Changing a minibinder against an ABM domain-containing protein

The target was an ABM domain-containing protein, and the sequence shown may be a single domain of it.

Target sequence: MTAPVRVVRLLRVRDGREADFVAAYQGVSERARGFPGHLGEQLCRSLDDPAQWLLTSEWESAEAVGRWRTDPAHTALVEPLNACLHDDRWTGLFHIMAPAGARAVPTSGSGTAPGGPGTP

Starting minibinder: MSERERRRRERLERARRRAREVLAALREIFGDDVDVEVEPYPALDDDEPPWLLVRTTRRSGDGATRNVFYFDAEAVDAPTIVRIVRAFVDQ

This is the structural model for those sequences.
């Protein structure tokens, strides 16, 4: 099974832990970017509620994200991130149903002047 | 009933059987600690496979950890679905 998927996490960060949360996220993100099947990610913060954050990532398949989350190093890697959070958490796993290629920026693949990450 | 309608119905019936398999396995693994729901849904397009929606809720303190999964009911077998759901619930 090879359809790409999106993980969406709605997370509430404890007051005063924001810098620790961002630092922990950067460590997790660095490892995830090197993990097979990882396609990209974003960390976002609500404009209305500063305690509310959104983490989204894209993966080549549900199996790829499953391997990531069961990797032996994963629990220890995410522990500093989870320590910054309130208990009320929501995670969703979704198939990506957008038209093929819509999310890709032609960084190196579709044109003569590829850039960094992003959208076309 | 058209051939397309018959095929869609048969696909949904198979998805229902897989949903029951997944639900039984997840309940055995999680017991009373995690609420589990598994529901098959028809695809939006008649030519697409049906989906399995899996929802889990674990309560802790004053909050809850909730997971929602939409799987292709034909492309992902029950053992794989169970492994993936477990991987998320343990977070």
């Amino acid at each position: 099974m090879t359809a790409p998927v999106r993980v969406v996490r709605l997370l509430r960060v404890r007051d005063g832990r924001e810098a620790d949360f961002v630092a922990a996220y950067q460590g997790v993100s660095e490892r995830a970017r090197g993990f097979p099947g990882h396609l990209g990610e974003q960390l976002c913060r609500s404009l209305d509620d500063p305690a509310q954050w959104l983490l989204t990532s894209e993966w080549e398949s549900a199996e790829a994200v499953g391997r990531w989350r069961t990797d032996p190093a994963h629990t220890a890697l995410v522990e500093p991130l989870n320590a910054c959070l309130h208990d009320d958490r929501w995670t969703g796993l979704f198939h990506i149903m957008a038209p093929a290629g819509a999310r890709a920026v032609p960084t190196s693949g579709s044109g003569t002047a590829p850039g960094g990450p992003g959208t076309p | 009933m058209s051939e397309r309608e018959r095929r869609r119905r048969e696909r949904l019936e198979r998805a229902r059987r897989r949903a029951r398999e997944v639900l039984a396995a997840l309940r055995e693994i999680f017991g009373d600690d995690v609420d589990v729901e598994v529901e098959p849904y028809p695809a939006l397009d008649d030519d697409e496979p049906p989906w399995l929606l899996v929802r889990t809720t674990r309560r802790s303190g004053d909050g809850a950890t909730r997971n929602v999964f939409y799987f292709d009911a034909e492309a992902v077998d029950a053992p794989t679905i169970v492994r993936i759901v477990r991987a998320f619930v343990d977070q």

All structures and binding effects here were computed rather than measured, and would need to be confirmed by experiment.

Trial 1 was F69T, which gave a poorer predicted binder than the start. F69, in the binder's third strand, had rested against the target's L93. With threonine there, the model could not place the binder reliably, so the new contacts were unknown. A small, polar side chain was probably a poor substitute beside an oily leucine. F69 stayed.

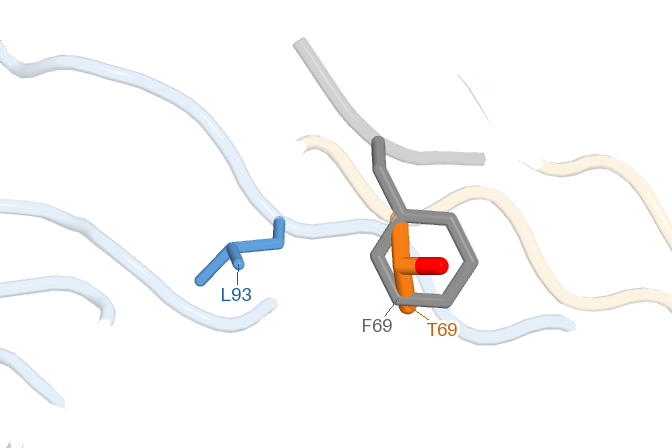
F69T beside the target's L93, with the old side chain in gray, the new one in orange and target residues in blue. These views use one predicted model apiece and draw its polar contacts as dashes; a bond that most other predictions lack is treated as absent in the text.

Trial 2, A75E, left expected affinity about the same. Alanine in this binder loop lay against the target's M1, and so did glutamate, which had no charged partner among its contacts. Elsewhere, the binder's W51 came up against the target's H95, without evident benefit. The change was not kept.

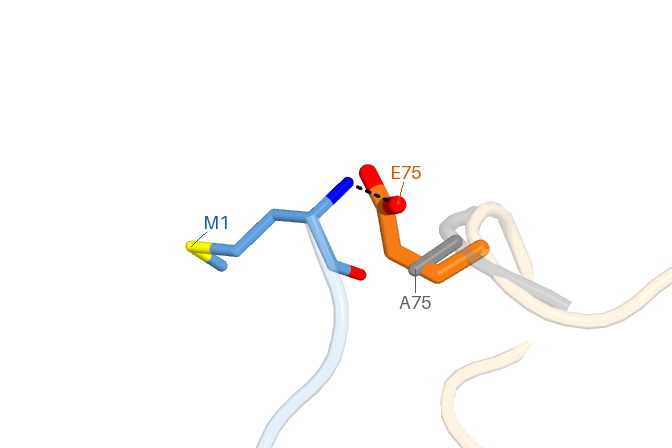
A75E with the target's M1.

In trial 3, F69L made the design more likely to bind, by the model. Leucine met the target's L93 just as phenylalanine had, so the likely difference was fit: it kept the hydrophobic character with less bulk. The binder's W51 also gained contact with the target's H95, while its Q91 lost contact with the target's R69. This became the best design so far.

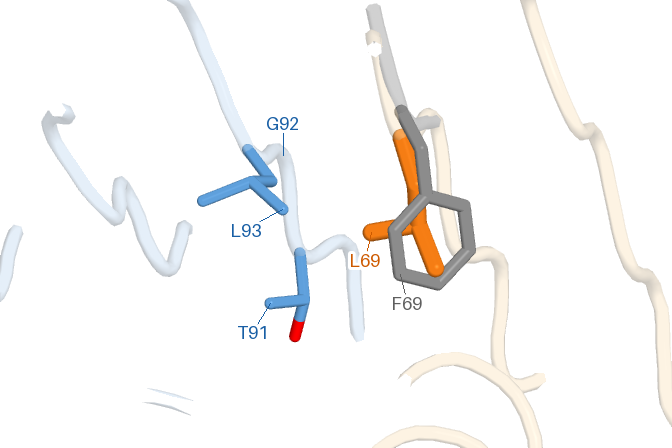
F69L with the target's T91, G92 and L93.

Trial 4 was T65H, and it was expected to enhance affinity greatly. Threonine, in the binder's third strand, had only grazed the target's D87 and R89. Histidine lay against R89, and the binder's D62 gained a backbone hydrogen bond to D87. A flat, polar ring can sit along an arginine side chain and also offer hydrogen bonds, which may be why it suited this charged patch. T65H was carried forward along with F69L.

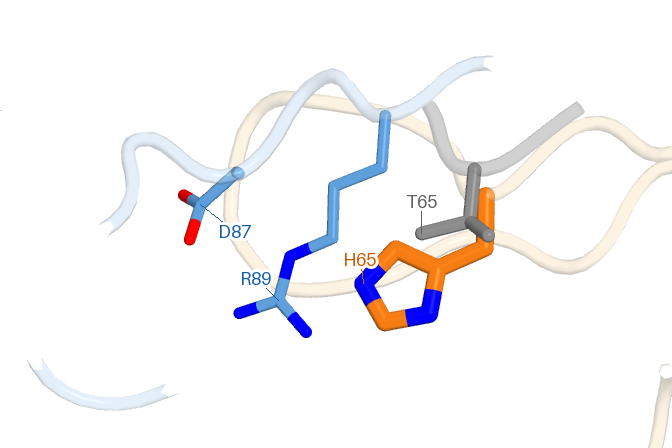
T65H with the target's D87 and R89.

Trial 5, V68F, produced neither a better nor a poorer predicted binder. Both residues leaned on the target's W90 and made backbone hydrogen bonds with its T91 and L93. Those bonds pair the binder's third strand with a target strand and do not involve the side chain, so the larger ring apparently added little. The binder's D72 picked up a backbone hydrogen bond to the target's H95, but V68 was retained.

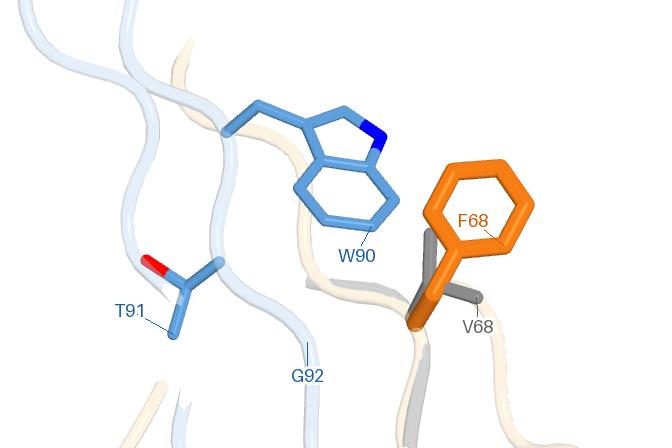
V68F with the target's W90, T91 and G92.

Trial 6 tried A75E on the current design, and the modelled likelihood of binding hardly moved. The binder's alanine had just brushed the target's T2, whereas glutamate made fuller contact with it. The very start of a chain is often mobile, so touching it may be worth little. A75 stayed.

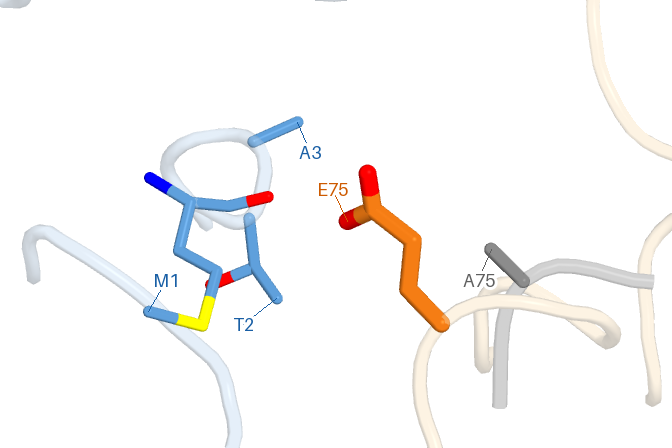
A75E with the target's M1, T2 and A3.

In trial 7, F71V was expected to reduce affinity. F71, on the binder's third strand, had pressed against the target's L93. Valine no longer reached that leucine and only skimmed the target's H95. The likely cost was the hydrophobic cover that the long ring had given L93, and the change was dropped.

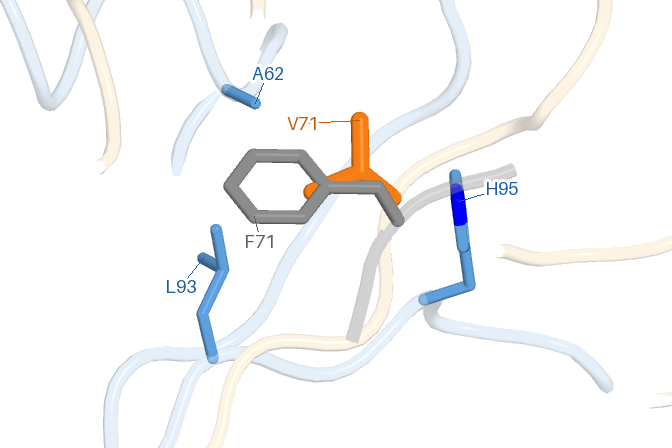
F71V with the target's A62, L93 and H95.

Trial 8 was V76L, which yielded a better predicted binder. Valine in this binder loop had scarcely touched the target's T2 and E63. The longer leucine settled against E63, in a target helix, plausibly using the nonpolar part of the glutamate side chain. The binder's T80 lost its own contact with E63, and its D72 gained a backbone hydrogen bond to the target's H95. The best design so far now carried F69L, T65H and V76L.

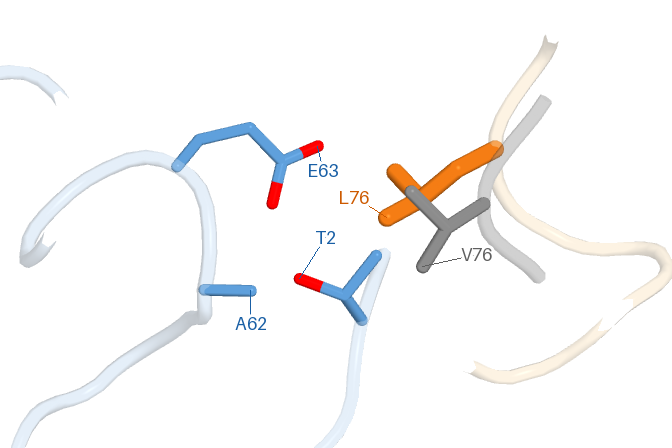
V76L with the target's T2, A62 and E63.

With G63V in trial 9, the design was far less likely to bind, by the model. Glycine, in the binder's third strand, had made only slight contact with the target's D87 and D88. Valine pressed on both, and the binder's neighboring D62 lost its backbone hydrogen bond to D87. A branched, oily group probably crowded this acidic loop or restricted a backbone shape that glycine allowed. G63 was kept.

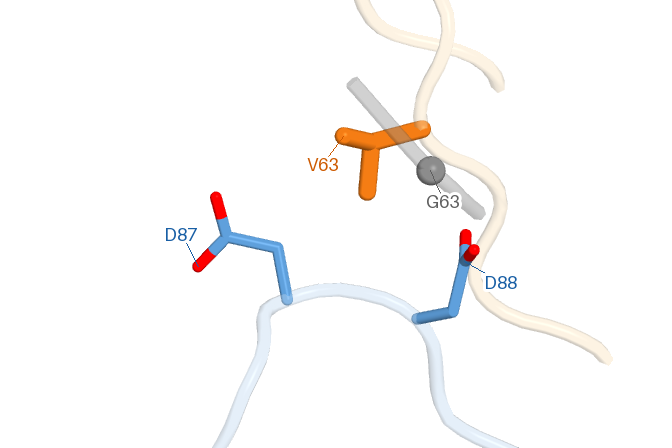
G63V with the target's D87 and D88.

Trial 10 put V68F into the current design, with no real effect on expected affinity. As before, either side chain rested on the target's W90, and the backbone bonds to its T91 and L93 held. The position seemed to tolerate a larger hydrophobic residue without profiting from it, and valine remained.

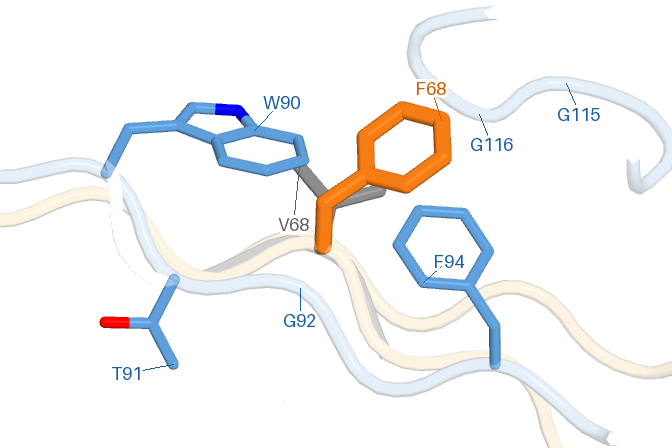
V68F with the target's W90, T91, G92 and F94.

Trial 11, Q91D, gave an about equally good predicted binder. The glutamine at the binder's C-terminus had lain against the target's R69. Aspartate kept that contact and added a salt bridge to R69 and a hydrogen bond to the target's H74. Polar bonds at a chain end often compete with water, which might explain why they brought no gain. The change was set aside.

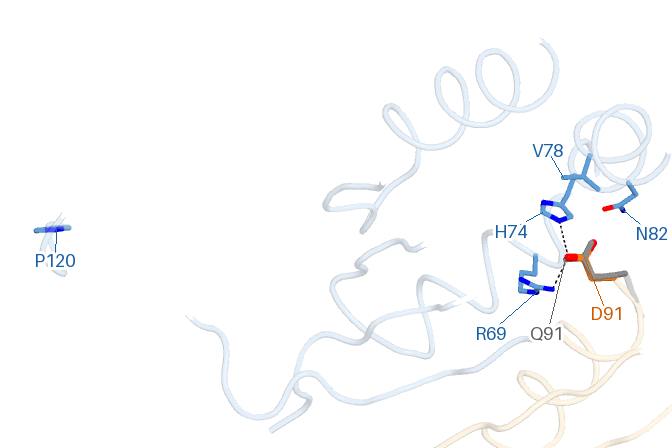
Q91D with the target's R69, H74, V78 and N82.

Trial 12 was L69W, and it was expected to reduce affinity sharply. Tryptophan still touched the target's L93, as leucine had, but the binder's F88 lost its contact with that residue. The large double ring may have disturbed the hydrophobic cluster around L93. A new hydrogen bond from the binder's Q91 to the backbone of the target's R69 did not compensate, so leucine stayed.

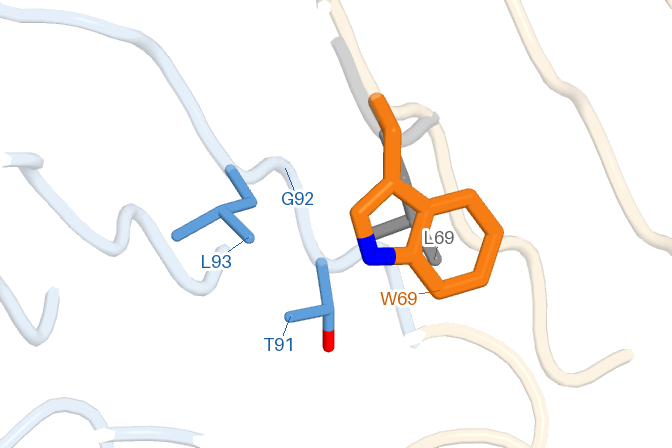
L69W with the target's T91, G92 and L93.

In trial 13, L69V made a much poorer predicted binder. Valine also kept contact with the target's L93, but this time the binder's F71 lost it, while the binder's Q91 gained a hydrogen bond to the target's H74. Valine is shorter than leucine and branches next to the backbone, like the threonine of trial 1. Being hydrophobic was apparently not enough without the right reach and shape. The change was discarded.

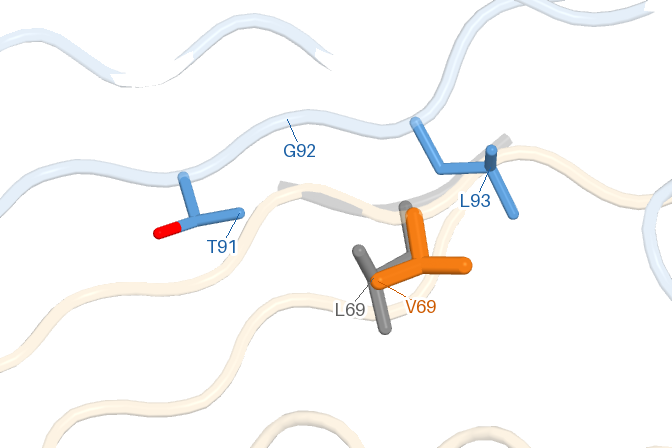
L69V with the target's T91, G92 and L93.

Trial 14, R66D, left the design less likely to bind, by the model. Both residues at this position in the binder's third strand made backbone hydrogen bonds with the target's R89 and T91 and touched its W90, so the contacts alone did not explain the loss. Charge was a possible cause: the arginine had formed a salt bridge with the target's D88 in the starting design, and an aspartate could be repelled there. R66 was retained.

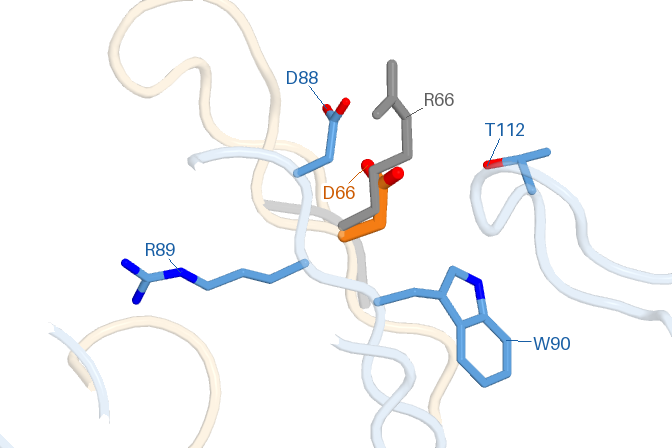
R66D with the target's D88, R89 and W90.

Y70F, in trial 15, was expected to leave affinity essentially unchanged. Either ring on the binder's third strand lay against the target's F94, and the backbone bond with its L93 persisted, suggesting that the tyrosine hydroxyl mattered little. Elsewhere, the binder's Q91 gained a hydrogen bond to the target's H74, and its R66 lost contact with the target's W90. Tyrosine stayed.

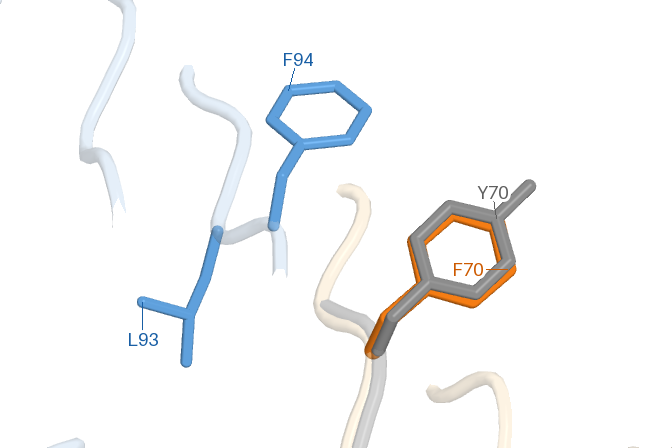
Y70F with the target's L93 and F94.

Trial 16 was L69F, a return to the starting residue, and the result was a poorer predicted binder. Phenylalanine touched the target's L93 as leucine had, and the binder's Q91 gained hydrogen bonds to the target's H74 and the backbone of its R69. The contacts showed no loss, but the outcome agreed with trial 3 and with the idea that aromatic rings fitted here less well. L69 was kept.

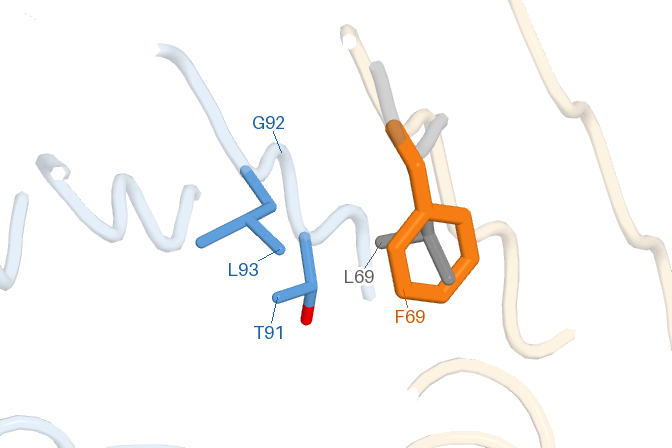
L69F with the target's T91, G92 and L93.

In trial 17, D62E made binding no more or less likely, by the model. The aspartate in this binder loop had made a backbone hydrogen bond to the target's D87 while holding a like charge close to it. Glutamate kept the bond and eased that close approach, but the binder's D72 lost its backbone bond to the target's H95. The effects may have been minor or may have cancelled, and the change was not adopted.

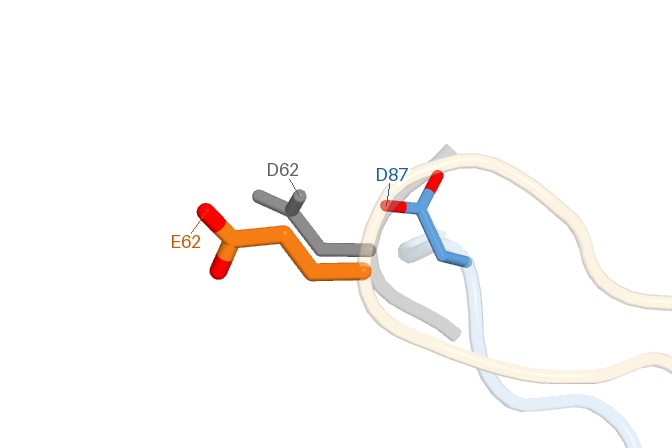
D62E with the target's D87.

Trial 18, E48D, made little difference to expected affinity. Glutamate in this binder loop had rested on the target's M97, which the shorter aspartate hardly reached, and the binder's Q91 gained a hydrogen bond to the target's H74. The M97 contact therefore seemed to contribute little. E48 stayed.

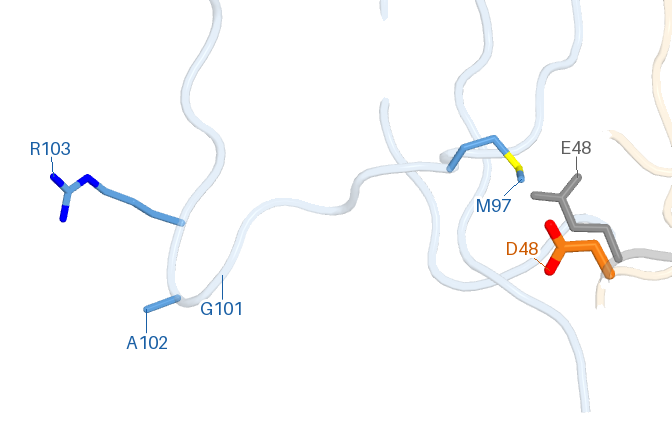
E48D with the target's M97, G101, A102 and R103.

The best design overall came from trial 8 and combined T65H, F69L and V76L. It was a far better predicted binder than the start, with a confidently modelled interface in which the binder's H65 also formed hydrogen bonds to the target's R89 and the backbone of its D87.

Final sequence: MSERERRRRERLERARRRAREVLAALREIFGDDVDVEVEPYPALDDDEPPWLLVRTTRRSGDGAHRNVLYFDAEALDAPTIVRIVRAFVDQ

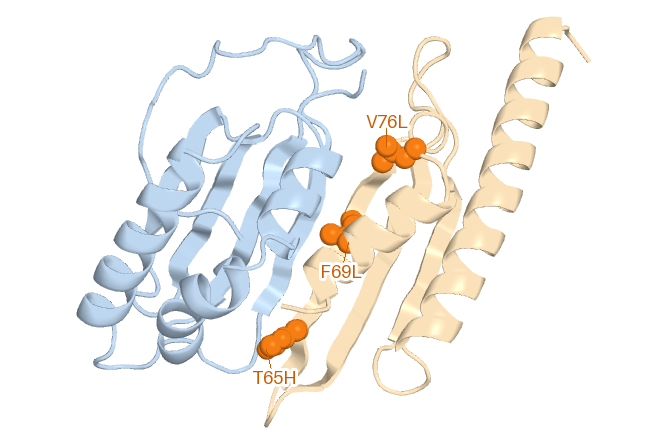
The final complex, with the target in pale blue, the binder in pale orange and the side chains that differ from the start as orange spheres.

For this target, the predictions favored a binder strand paired backbone to backbone with target residues R89, T91 and L93, through binder positions 64, 66, 68 and 70. Around the target's L93 they favored a closely fitted hydrophobic cluster, with leucine at binder position 69 and phenylalanine at 71. The binder's F88 completed that cluster and also met the target's V7, V65, R69 and T91, although it was never varied. Near the target's D87, D88 and R89, the preferred binder residues were glycine at 63, histidine at 65 and arginine at 66, and leucine at 76 supplied the reach to the target's E63.

The predictions argued against short branched or aromatic side chains at binder position 69, valine at 63 or 71, and aspartate at 66. Binder position 68 accepted a small or large hydrophobic residue, and 70 either tyrosine or phenylalanine. The acidic substitutions tried at 48, 62, 75 and 91 brought no predicted gain, even when one added a salt bridge.